# Fitting a minibinder to a MoaD/ThiS family protein

The starting design is a helical minibinder of 82 residues, and its target is a MoaD/ThiS family protein from a Chloroflexota bacterium.

Target sequence: MARVTLYGGLRRLGRASGQEAPGATVRVVLNTLCATNVELARALLDGNGDLRPHVRVLVNGRDIELMRRLDTPLDESDQVAIFPPIAGGGQQYGRGMK

Starting binder sequence: SEEEREENEQFAESMVELAEELADLLGVDRRLIRRIVRKAVRLLRSGKMSREEAQKLYNRMIDPATRGGEPEAFERIAKELD

Modelled complex:
């Protein structure tokens, strides 16, 4: 199980000291966490199960975009950090309306 | 507008919080992170930087591994904002 730490406003949706989740890849770990936490799922994932824009996932301090993204392999020693989009991006929800 | 200014302020406060948490995670000197963020916040509040541009700057900070993950990468970012 990898240790997952939620940052920023996401801290309210999990444990302050982080939490462990089973999964052989980032995708499985995220799906495991979100399966029992609707508010976290809404914050992290779109309707297709992909990460929402500007959500960042780091494995041992490295952005998964530099690895295999959601297919990045994980083991028990790995530390996963999840950062939300910067708050106040409400205009981003309307950015396609212009 | 008043609503846009409020959104910029909320965005700035969130960016400061997240950048400091990033600095702790990566072991980067908080002074470097605060310097970058303070400059970005001034530009955002004055309208010289959009929230989209500030987001891109933040994305560069959260991905220092692209530049080797060294404090010098953050120093270069800070100088670019001068």

Binder helix 1 lays F11, S14, M15 and L18 along the target stretch from P84 to G88. Binder E21 forms a salt bridge with target R11, while binder L22 and L25 cover target F83. From helix 3, binder Q55 and Y58 meet target I86, and binder I62 rests against the target's strand residues R56 and L58.

All structures and effects here come from comparing computed models of the interface, not from measurement. Every mutant is built from the best design so far and judged against it.

## Helix 3 of the binder

What happens when R51W, Y58W and A65K are made together?

Result: The mutant is predicted to weaken binding greatly, and it cannot be placed reliably on the target. Beforehand, binder Y58 leans on target I86, binder R51 grazes target G88, and binder A65 has no regular partner. Two tryptophans may be hard to accommodate, but no single substitution can be blamed.

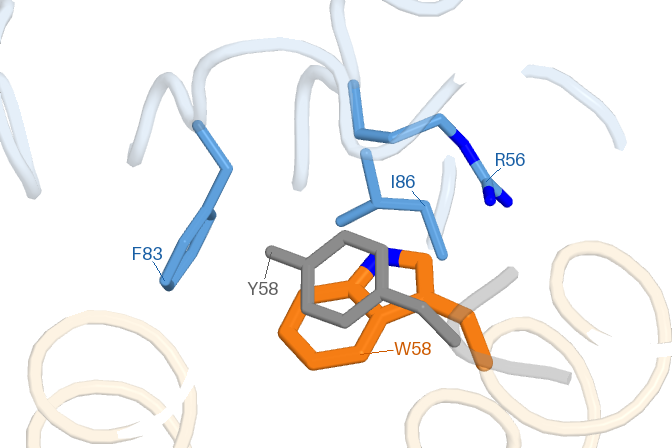
Binder Y58W near target R56, F83 and I86, with the old side chain gray, the new one orange and target residues blue. Each close-up shows one of several predicted models, with close polar atoms joined by dashes; the description keeps to bonds found in a majority of the models.

What does R51I do by itself?

Result: Predicted binding again weakens greatly, with no dependable placement. Arginine's faint contact with target G88 does not explain so large a loss. Its charge or length may matter in a way the contacts miss.

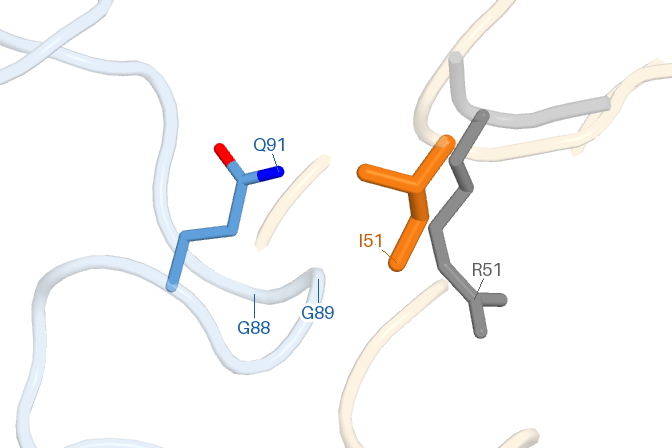
Binder R51I near target G88, G89 and Q91.

How does I62V compare?

Result: This substitution is predicted to strengthen binding, and the mutant becomes the best design so far. Valine stays against target R56 but gives up isoleucine's contact with target L58. Being one carbon smaller, it may let the helix settle more comfortably against the strands.

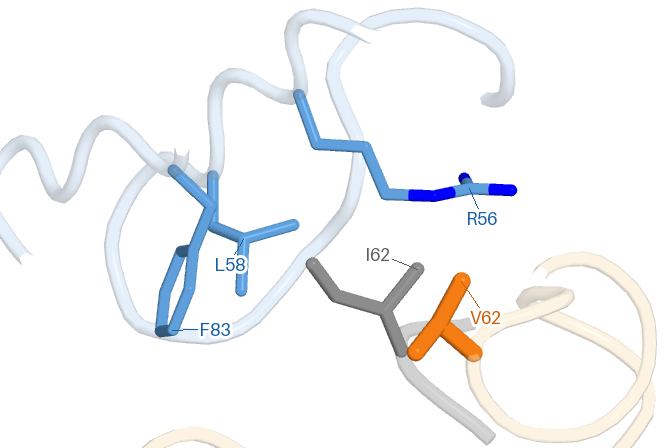
Binder I62V near target R56, L58 and F83.

## Where helices 1 and 3 meet the target

What follows from pairing L26I in helix 1 with R67F in helix 3?

Result: The pair is predicted to weaken binding. Leucine's contact with target G61 gives way to light touches on target L58 and G61. Binder R67 skims target G61, D63 and L66, whereas phenylalanine sits against D63, probably a poor partner for a nonpolar ring. Binder F11 and S14 also lose contacts with target G89 and A87, respectively, despite gains elsewhere.

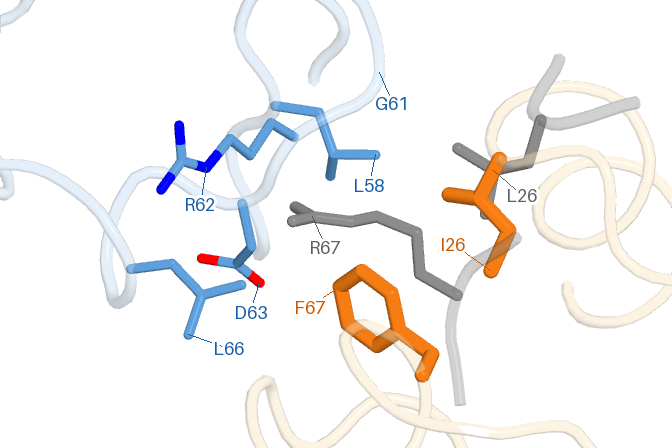
Binder R67F and L26I near target L58, G61, R62, D63 and L66.

What about Q55V with D63Y, both in helix 3?

Result: Much weaker binding is predicted, and the model finds no convincing arrangement. Binder Q55 normally lies against target H54, while binder D63 has no lasting contact. Valine lacks glutamine's reach and polar tip, though the tyrosine could also be responsible.

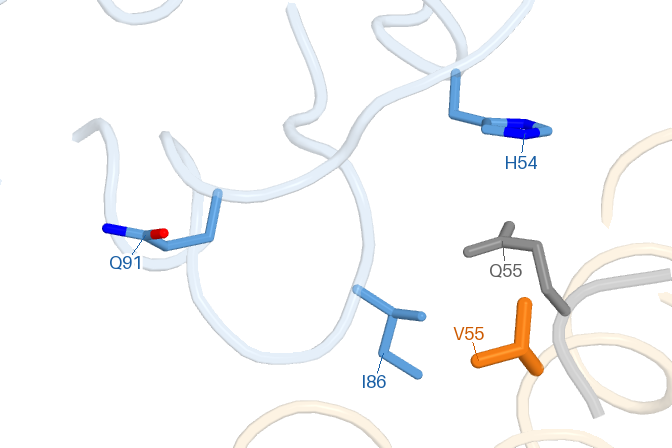
Binder Q55V near target H54, I86 and Q91.

How do L18Y, L26F and P64E fare together?

Result: They are predicted to weaken binding. Binder Y18 keeps leucine's contacts with target P84 and I86, reaches target G8 and hydrogen bonds to the backbone of target G9. Binder F26 trades target G61 for L58, and binder E64 drops proline's contacts with target D63 and L66. The binder shifts, perhaps to make room for the rings, and the new hydrogen bonding does not compensate.

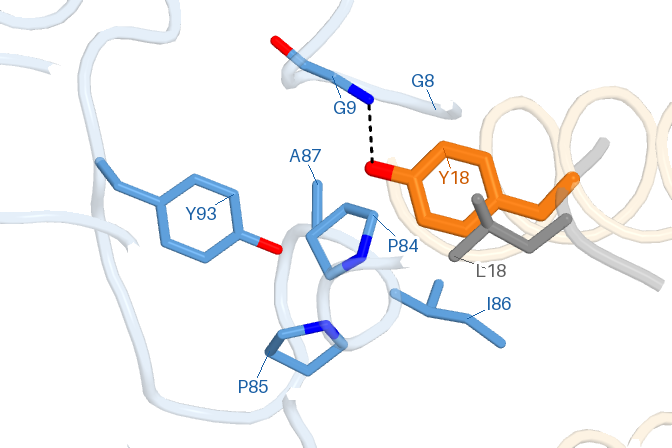
Binder L18Y near target G8, G9, P84 to A87 and Y93.

What is the effect of M15K in helix 1 with N59R in helix 3?

Result: Binding is predicted to weaken sharply, leaving the binder's position uncertain. Binder M15 normally covers target I86, and binder N59 hydrogen bonds to target H54. Lysine brings charge to a nonpolar contact, and arginine may be repelled by target R56. Either could account for the loss.

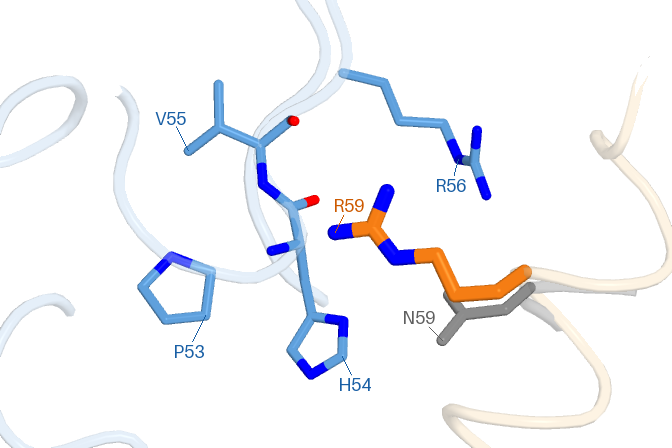
Binder N59R, laid onto the earlier design's pose, near target P53, H54, V55 and R56.

## Along helix 1

What happens when L18M, L22I and L25M replace three leucines?

Result: The prediction is much weaker binding, without a trustworthy model of the complex. Binder L18 normally fits against target P84 and I86, and binder L22 and L25 against target F83. All the replacements are hydrophobic, which suggests that shape matters here too.

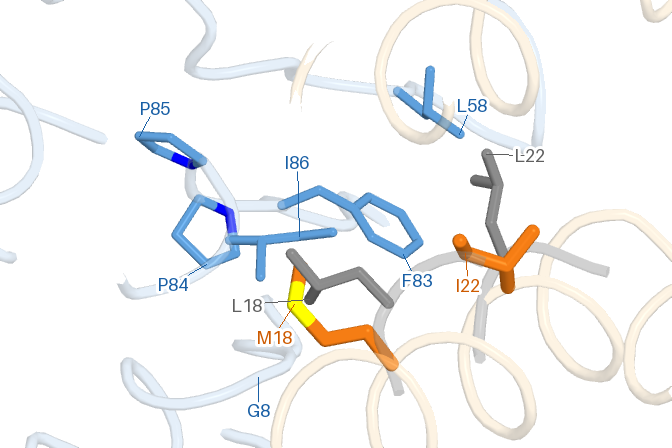
Binder L18M and L22I near target G8, L58 and F83 to I86.

How does E17Y with L22F compare?

Result: This mutant is predicted to weaken binding. Binder E17 forms a salt bridge with target R11, which tyrosine exchanges for contact with target G8 and M97. Binder F22 still meets target F83, but the binder moves and its S14 loses a hydrogen bond to the backbone of target A87. Lost charge pairing and added bulk are both plausible causes.

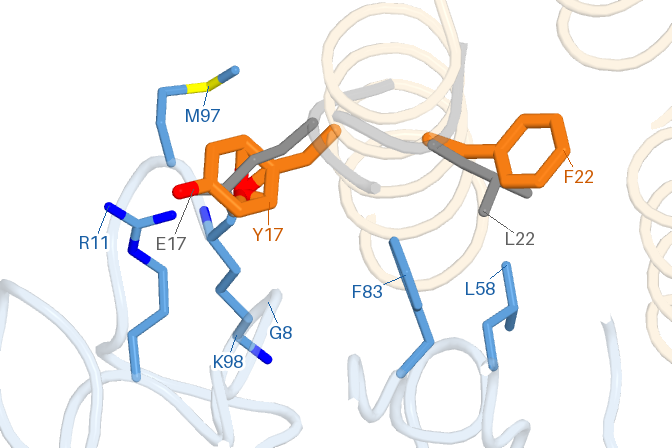
Binder E17Y and L22F near target G8, R11, L58, F83, M97 and K98.

What does F11T do alone?

Result: The substitution is predicted to weaken binding. Phenylalanine spans target I86, G88 and G89, while threonine reaches only I86 and A87. Binder S14 also lets go of target A87, although binder Q55 gains contacts nearby. A broad ring probably covers this glycine-rich stretch better than a small polar side chain.

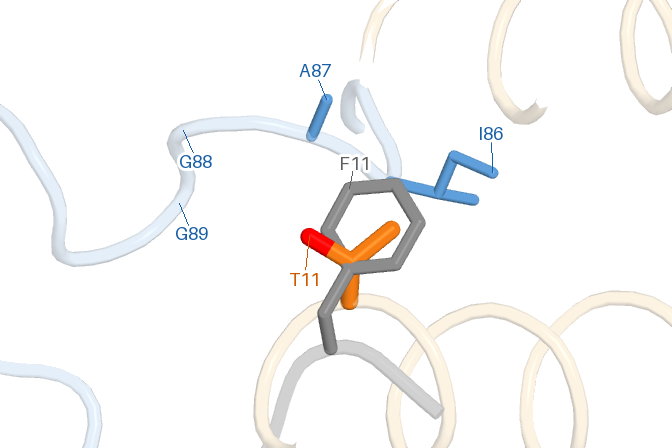
Binder F11T near target I86, A87, G88 and G89.

## Around target F83 and I86

What comes of combining F11L in helix 1 with Q55R and Y58F in helix 3?

Result: Together they are predicted to weaken binding greatly, and no reliable fit emerges. The changes remove the ring of binder F11 from target I86, put a charge beside target H54, and strip the hydroxyl from binder Y58, another partner of target I86. Their effects cannot be separated.

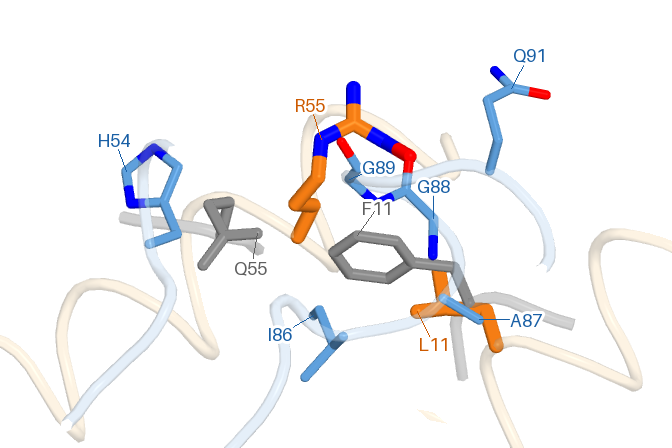
Binder F11L and Q55R near target H54, I86 to G89 and Q91.

And what if Y58F is paired with L25H in helix 1?

Result: The pair is predicted to strengthen binding and joins I62V in the best design so far. Where binder L25 meets target F83, histidine lies against target Y7 and A81 and hydrogen bonds to Y7. Binder F58 keeps target I86 and adds F83, while binder L18 gains target Y7 and G8. The rings may divide the work, with histidine serving the polar tyrosine and phenylalanine covering F83, but neither is tested alone.

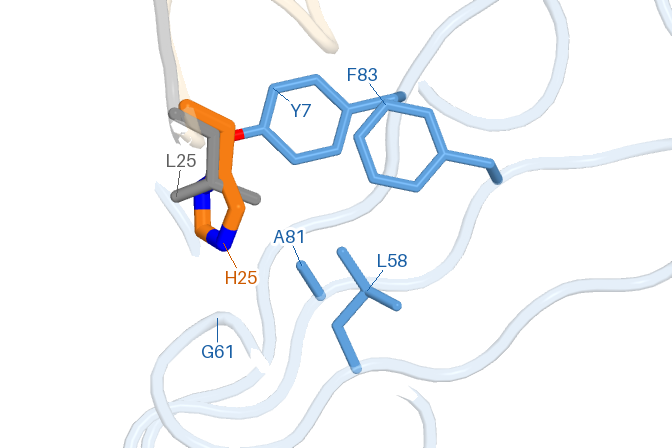
Binder L25H near target Y7, L58, G61, A81 and F83.

## Helix 2 and the middle of helix 1

What does I33V do in helix 2?

Result: Predicted binding is essentially unchanged, and the substitution is not kept. Neither side chain makes regular contact with the target.

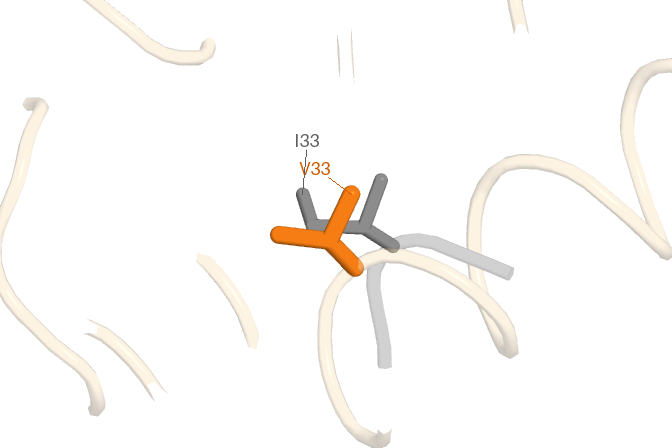
Binder I33V, with no target residue close enough to draw.

How does L18W fare in helix 1?

Result: It is predicted to weaken binding greatly. Tryptophan retains target P84 and I86, adds F83 and hydrogen bonds to the P84 backbone, but loses leucine's contacts with target Y7 and G8. Binder N59 also slips away from target R56. As in the L18Y mutant, a new hydrogen bond accompanies a poorer outcome, suggesting that leucine's compact shape matters more.

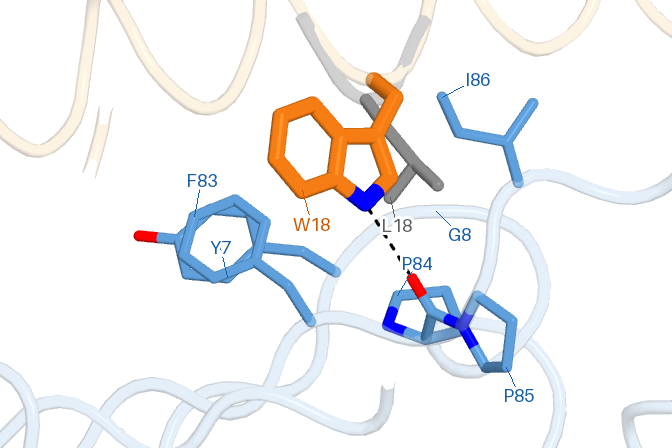
Binder L18W near target Y7, G8 and F83 to I86.

## The target stretch from I86 to G90

What happens with S14V and L26V in helix 1, plus A54L in helix 3?

Result: The mutant is predicted to strengthen binding and becomes the best design so far. Binder S14 and A54 only brush target I86. Binder V14 now sits against target I86, G89 and G90, and binder L54 also closes on I86. Binder V26 keeps target G61, and binder T66 gains target L58 and G61, though binder L18 loses target Y7 and G8. Fuller nonpolar coverage of I86 is a plausible explanation, but the credit belongs to the set.

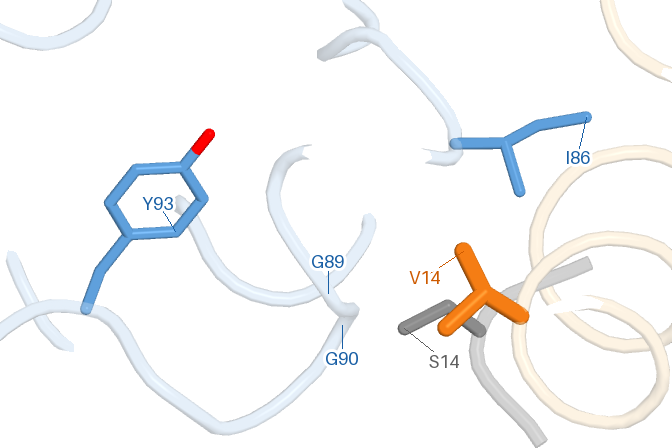
Binder S14V near target I86, G89, G90 and Y93.

What does F11T do in this new setting?

Result: This time it is predicted to weaken binding greatly. Phenylalanine covers target I86 and A87, while threonine keeps only I86. Binder R67 also loses target L66, and gains elsewhere do not compensate. The ring seems to matter even with binder V14 nearby.

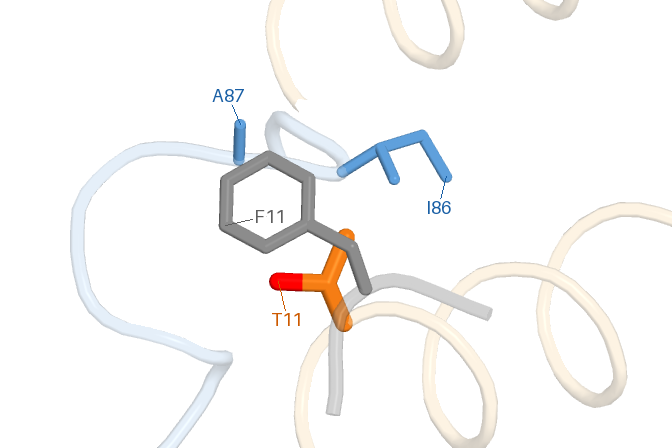
Binder F11T near target I86 and A87.

## What this target wants from a binder

The best design overall carries S14V, L25H, L26V, A54L, Y58F and I62V. It has a confidently modelled interface and is predicted to bind much more strongly than the starting design.

Final binder sequence: SEEEREENEQFAEVMVELAEELADHVGVDRRLIRRIVRKAVRLLRSGKMSREELQKLFNRMVDPATRGGEPEAFERIAKELD

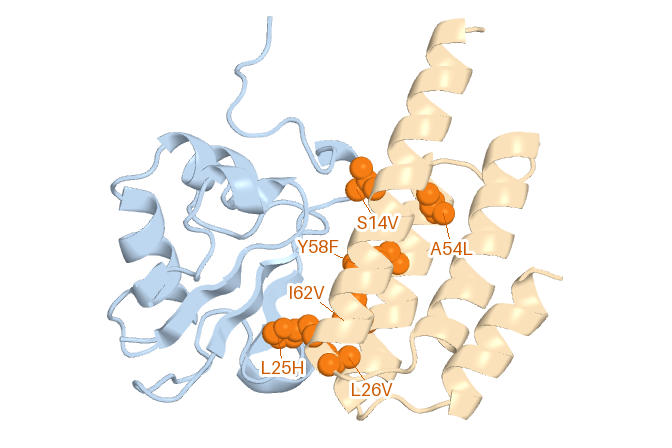
The whole final complex, with the target pale blue, the binder pale orange and side chains that differ from the start as orange spheres.

The predictions favor surrounding target I86 with nonpolar side chains: binder F11, V14, M15, L18 and L54. Binder L22 covers target F83, and compact valines at binder positions 26 and 62 suit target G61 and R56. Of these choices, F11, L18 and V62 have support from single substitutions. Phenylalanine at binder position 58 is favored in company with H25.

Around this core, the models favor well-placed polar groups. Binder E21 pairs with target R11, binder H25 hydrogen bonds to target Y7, binder Q55 to the backbone of target I86, and binder N59 to target H54 and R56.

The predictions argue against tryptophan at binder position 18, threonine at 11 and isoleucine at 51. With less certainty, since they are tried only in combinations, they also discourage positive charges at binder positions 15, 55 and 59 and aromatic rings at 17, 22 and 26.